# Mutations in a minibinder against Clostridium nicotinate phosphoribosyltransferase

The surface covered by this 94-residue minibinder comprised the N-terminal strand of Clostridium nicotinate phosphoribosyltransferase, a neighbouring patch of helices and loops, and the C-terminal end of the target sequence. All structures and effects on binding were computed with a structure prediction model, and none was measured.

Target: MVYYKYKKEKLESKFSESKVFLLKIKECIKRNPDGTDDIIDEAMISYFNSFCEFIIDMCETYLVTTENYIPNKSGPEIIELSSDFGFISKQDLKKLQSIVKIRNRYTHDYYQRKLARERIIKICKTELCFLQIFLNISEEKIYLELR

Starting binder: MSEEVRRIAEEFFDRKGLPFRAYERKNALGKPSLKVELPDGSFSITIVYDPEEGQYTFFLHIPDDYVFRFVVPGDADLEEVLEELVEVAEEELQ

The binder's fifth strand paired with the target's backbone at Tyr4, Tyr6 and Lys8. Each step mutated the parent, meaning the best design up to that point.

## Step 1: p.Asp65Tyr

With p.Asp65Tyr, predicted affinity decreased. In the fifth strand, Asp65 had formed a backbone hydrogen bond with target Lys8. The variant could not be placed reliably, leaving the cause unclear, and it was dropped.

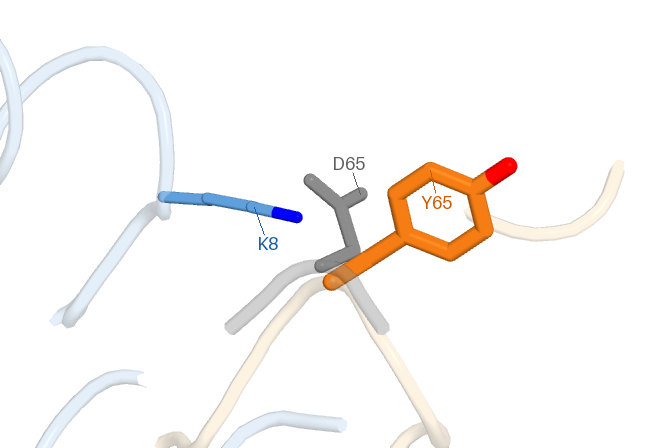
Close-up of p.Asp65Tyr with target Lys8, showing the old side chain in gray, the new one in orange and the target in blue. In every panel, a dashed line is a polar contact in that particular model; only those that persist from model to model count as bonds in the text.

## Step 2: p.Phe68Gln/p.Glu84Met

The modelled interface deteriorated with p.Phe68Gln/p.Glu84Met. Fifth-strand Phe68 had rested against target Tyr3 and Lys5, and second-helix Glu84 against target Met1. No dependable binding geometry emerged. Lost aromatic packing may have contributed, but the mutations were not separated, and neither was kept.

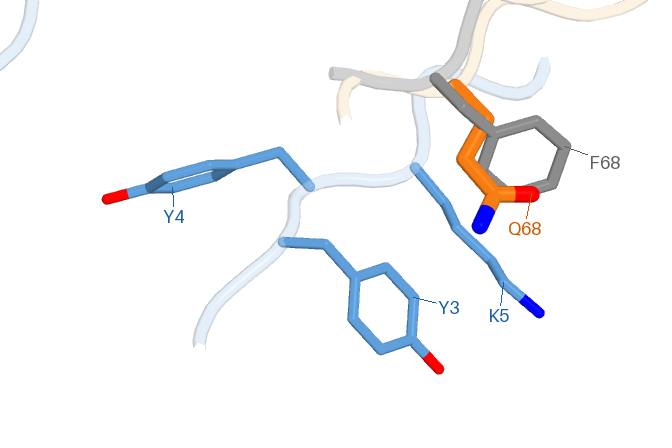
The p.Phe68Gln site with target Tyr3, Tyr4 and Lys5.

## Step 3: p.Phe70Leu

The p.Phe70Leu mutation left predicted affinity essentially unchanged. At this fifth-strand position, leucine retained contact with target Met1 and Tyr3 but not Val2, while binder Asp64 gained a salt bridge to target Lys8. A smaller hydrophobic residue seemed adequate, although the parent kept Phe70.

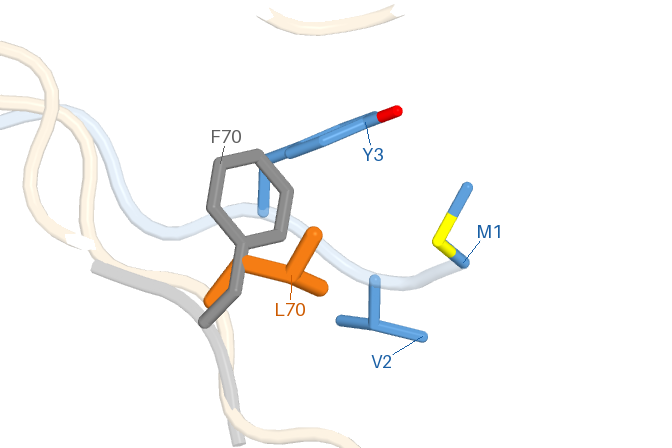
The p.Phe70Leu site with target Met1, Val2 and Tyr3.

## Step 4: p.Tyr66Gly

Predicted affinity increased greatly with p.Tyr66Gly, which was carried forward. The fifth-strand tyrosine had packed against target Lys7, whereas glycine only grazed the target. Binder Asp64 and Asp65 gained salt bridges to target Lys8 and Lys7, respectively, and binder His61 hydrogen-bonded to the backbone of target Glu145. Binder Arg69 lost its bridge to target Glu60. Removing the ring may have let the neighbouring residues settle against the target.

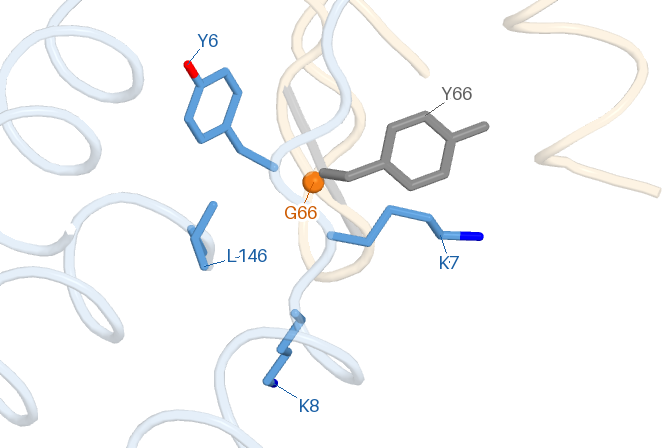
The p.Tyr66Gly site with target Tyr6, Lys7, Lys8 and Leu146.

## Step 5: p.His61Arg/p.Asp65Tyr

Together, p.His61Arg/p.Asp65Tyr improved the modelled interface, and both entered the parent. In the fourth strand, the longer, cationic Arg61 kept the bond to target Glu145, added one to the backbone of target Thr65 and formed a salt bridge with target Glu67. Tyr65 exchanged its salt bridge to target Lys7 for packing and a hydrogen bond, preserving strand pairing. Since tyrosine had been unfavourable in step 1, either the new context suited it or arginine outweighed its cost.

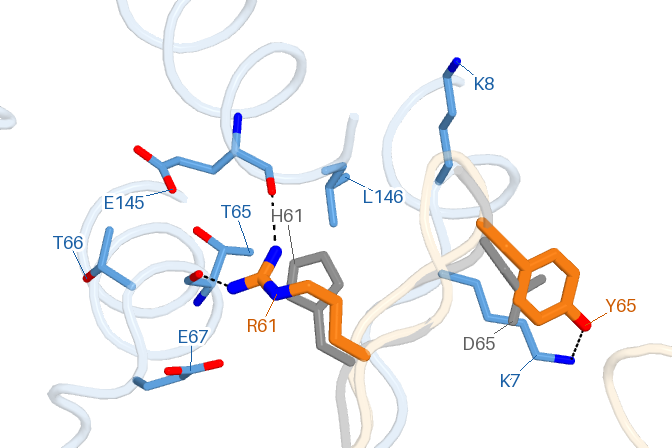
The p.His61Arg/p.Asp65Tyr sites with target Lys7, Lys8, Thr65, Glu67 and Glu145.

## Step 6: p.Pro63Asp

After p.Pro63Asp, the modelled interface deteriorated sharply, so proline stayed. Neither residue made much contact from this loop, but binder Asp64 lost its backbone bond to target Leu146, and binder Phe68 and Glu92 disengaged from target Lys7. Proline's rigidity probably helped position the loop and the strand following it.

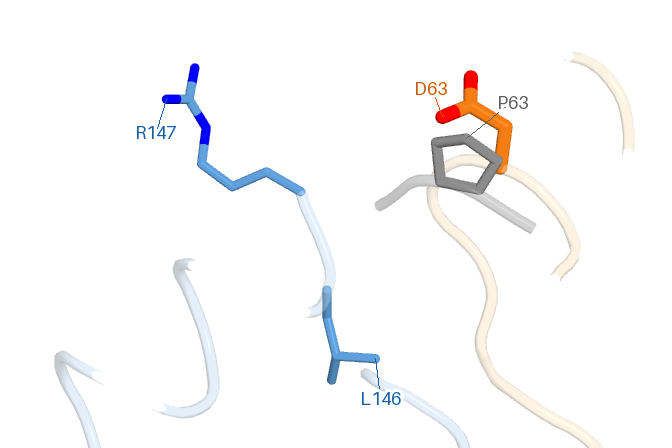
The p.Pro63Asp site with target Leu146 and Arg147.

## Step 7: p.Phe68Arg

A large decrease in predicted affinity followed p.Phe68Arg, which was discarded. Phenylalanine had lain against target Tyr3, Lys5 and Lys7. Arginine packed only against Lys5 and brought positive charge near both lysines, while binder Glu92 lost its bridge to target Lys7. Repulsion and lost packing were likely causes, the latter consistent with step 2.

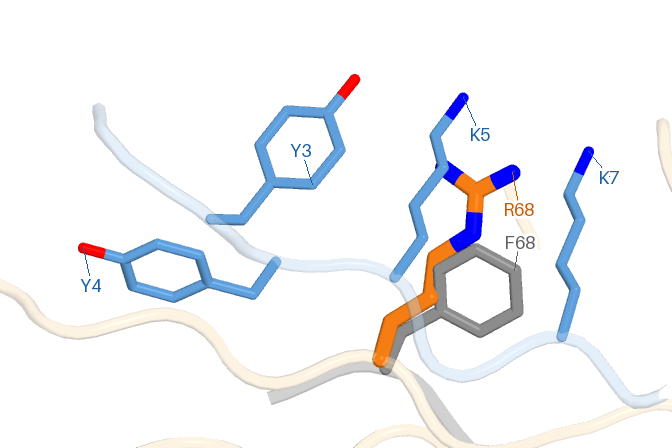
The p.Phe68Arg site with target Tyr3, Tyr4, Lys5 and Lys7.

## Step 8: p.Phe59Leu/p.Arg69Leu

Predicted affinity held roughly steady with p.Phe59Leu/p.Arg69Leu, and the parent was retained. Fourth-strand Leu59 still touched target Glu67 but lost target Val64 and Tyr69. Fifth-strand Leu69 preserved the backbone bond to target Tyr4 and contacted both of those residues, perhaps compensating. Elsewhere, binder Arg61 lost its bridge to target Glu67, whose backbone gained a bond from binder Asn27.

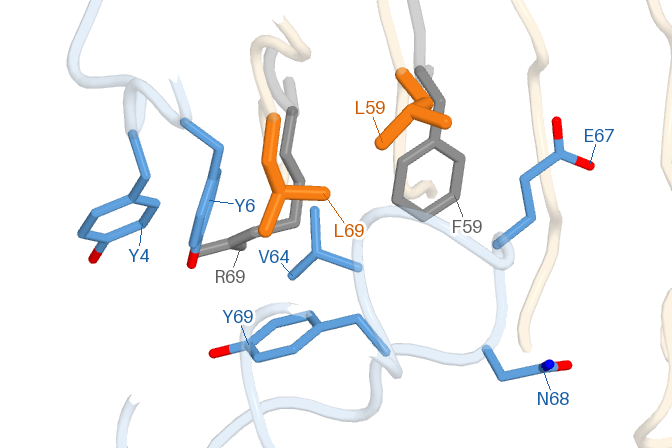
The p.Phe59Leu/p.Arg69Leu sites with target Tyr4, Val64, Glu67 and Tyr69.

## Step 9: p.Asp50His/p.Glu92Ala

The modelled interface improved with p.Asp50His/p.Glu92Ala, giving a new parent. Third-strand Asp50 had lacked a stable partner, whereas histidine packed against target Ile70 and Pro71. In the second helix, Ala92 gave up the salt bridge to target Lys7. Binder Lys35 and Glu53 gained contacts with target Glu67 and Pro71, respectively. The added packing plausibly outweighed the loss, though this step alone could not assign credit.

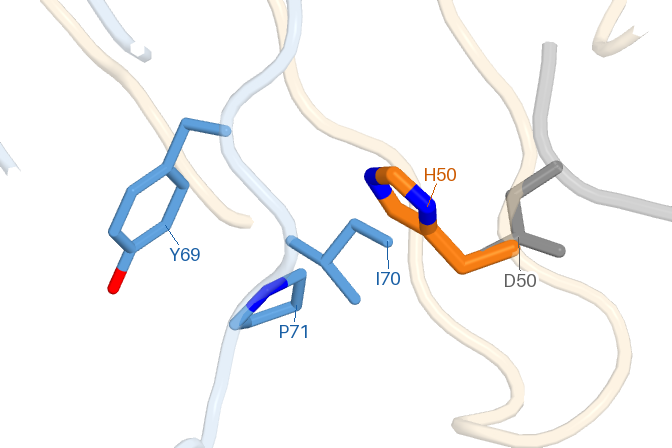
The p.Asp50His site with target Tyr69, Ile70 and Pro71.

## Step 10: p.Leu29Ala/p.Asp64Gly

The loop mutations p.Leu29Ala/p.Asp64Gly decreased predicted affinity and were set aside. Ala29 reached target Phe85 but no longer target Asp84. Gly64 lost the salt bridge to target Lys8, the backbone bond to target Leu146 and packing against target Arg147. Either truncation could have been responsible.

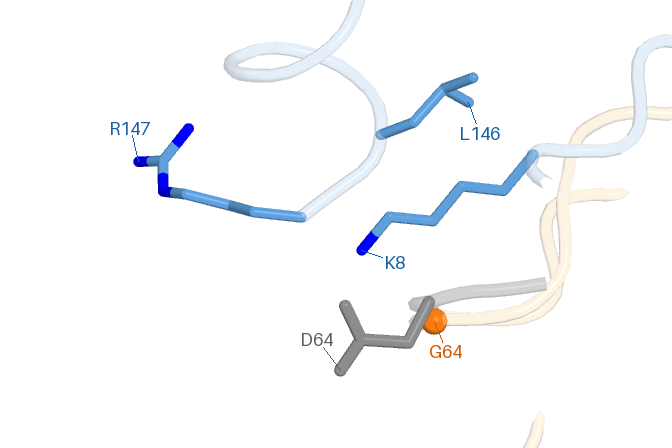
The p.Asp64Gly site with target Lys8, Leu146 and Arg147.

## Step 11: p.Phe59Lys

With p.Phe59Lys, the modelled interface deteriorated severely, and the parent stood. Phenylalanine had covered target Val64, Glu67 and Tyr69, whereas the variant found no well-defined placement. Burying a charge on this largely nonpolar patch was probably costly, despite the nearby glutamate.

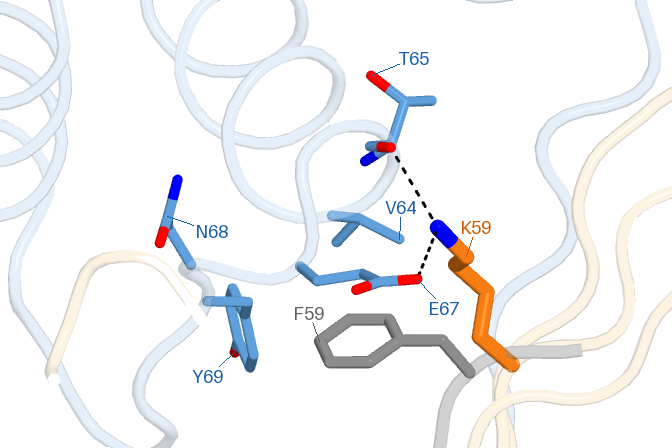
The p.Phe59Lys site with target Val64, Thr65, Glu67, Asn68 and Tyr69.

## Step 12: p.Leu29Phe

Predicted affinity decreased steeply with p.Leu29Phe, so leucine remained. It had touched target Asp84 and Phe85, while the ring reached target Ile70, Leu81 and Phe85. However, binder Glu53, Gln55 and Arg69 lost polar contacts with target Lys73, Asn72 and Tyr69, respectively. Accommodating the extra bulk may have shifted the binder.

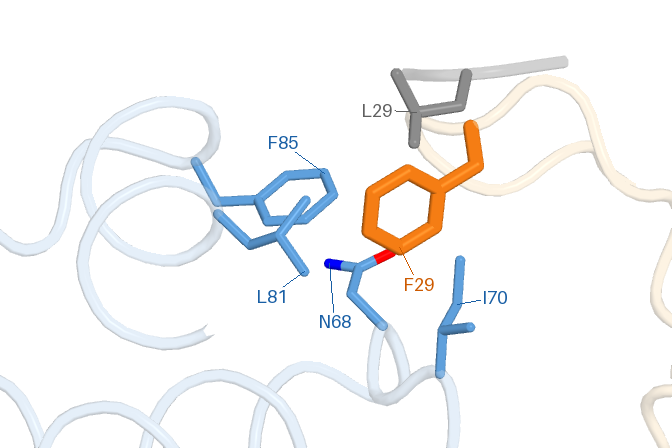
The p.Leu29Phe site with target Asn68, Ile70, Leu81 and Phe85, with the old binder superimposed on the new pose.

## Step 13: p.Ala92Glu

The reversion p.Ala92Glu increased predicted affinity and was adopted. Alanine had made no lasting contact, whereas glutamate formed salt bridges with target Lys5 and Lys7, and binder Phe68 regained its packing against the latter. The design now differed from that of step 5 only by His50, identifying histidine as the favourable mutation in step 9.

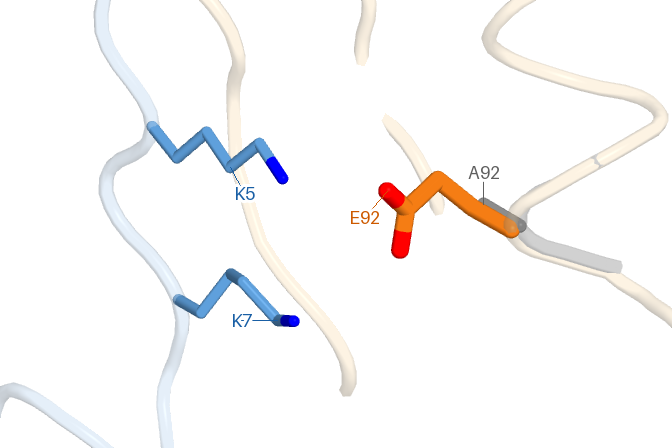
The p.Ala92Glu site with target Lys5 and Lys7.

## Step 14: p.Phe59Trp/p.Glu92Tyr

The pair p.Phe59Trp/p.Glu92Tyr caused a large deterioration of the modelled interface and was rejected. No trustworthy arrangement of the complex was obtained. Tryptophan may have crowded the patch around target Val64, and tyrosine lacked the charge that had paired with target Lys5 and Lys7, but their effects were not separable.

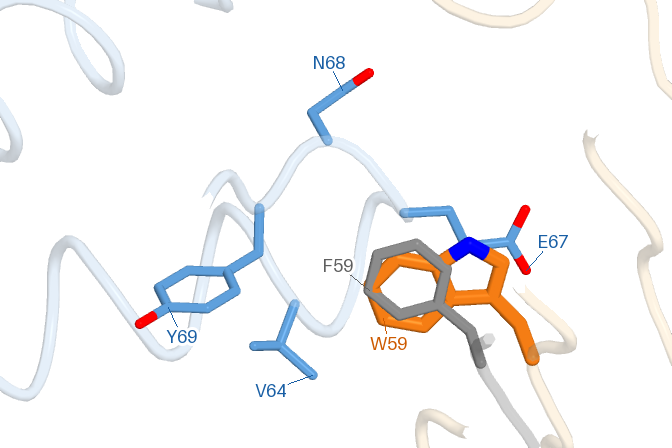
The p.Phe59Trp site with target Val64, Glu67, Asn68 and Tyr69.

## Step 15: p.Thr57Val

Little changed in predicted affinity with p.Thr57Val, and the parent kept threonine. This fourth-strand residue had only brushed target Tyr69 and Pro71. Valine, similar in size but nonpolar, packed against both without evident benefit.

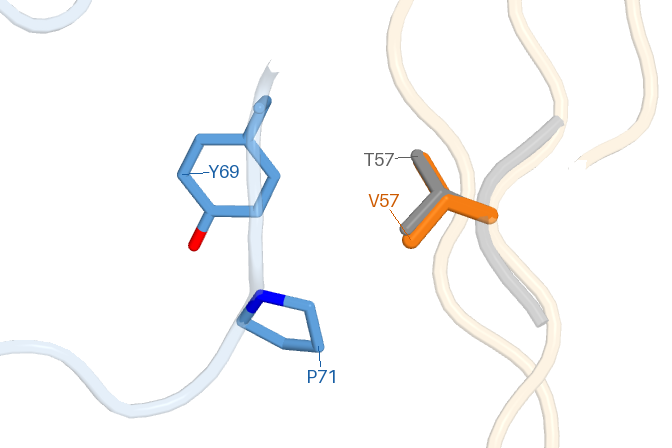
The p.Thr57Val site with target Tyr69 and Pro71.

## The resulting design and the target's preferences

The best design, from step 13, carried p.Asp50His/p.His61Arg/p.Asp65Tyr/p.Tyr66Gly. Its interface was confidently modelled, and its predicted affinity far exceeded that of the start.

Final binder: MSEEVRRIAEEFFDRKGLPFRAYERKNALGKPSLKVELPDGSFSITIVYHPEEGQYTFFLRIPDYGVFRFVVPGDADLEEVLEELVEVAEEELQ

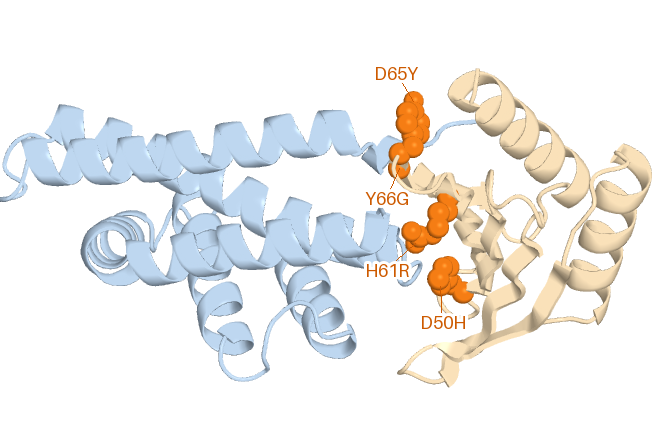
The whole final complex, with the target in pale blue, the binder in pale orange and side chains differing from the start as orange spheres.

The predictions favoured a binder whose fifth strand paired with the target's N-terminal strand, with glycine rather than tyrosine at 66 and proline at 63 in the preceding loop. Target Lys5, Lys7 and Lys8 were best matched by acidic binder residues at 92 and probably 64, with an aromatic ring at 68. On the adjoining patch, the models favoured binder His50 against target Ile70 and Pro71, and a hydrophobic residue such as phenylalanine at binder position 59. Binder Arg61 and Tyr65 were favoured as a pair.

Leucine was tolerated at binder position 70, and at 59 and 69 together. The predictions argued against positive charge at 59 or 68, aspartate at 63 and phenylalanine at 29, where extra local packing came with the loss of polar contacts elsewhere.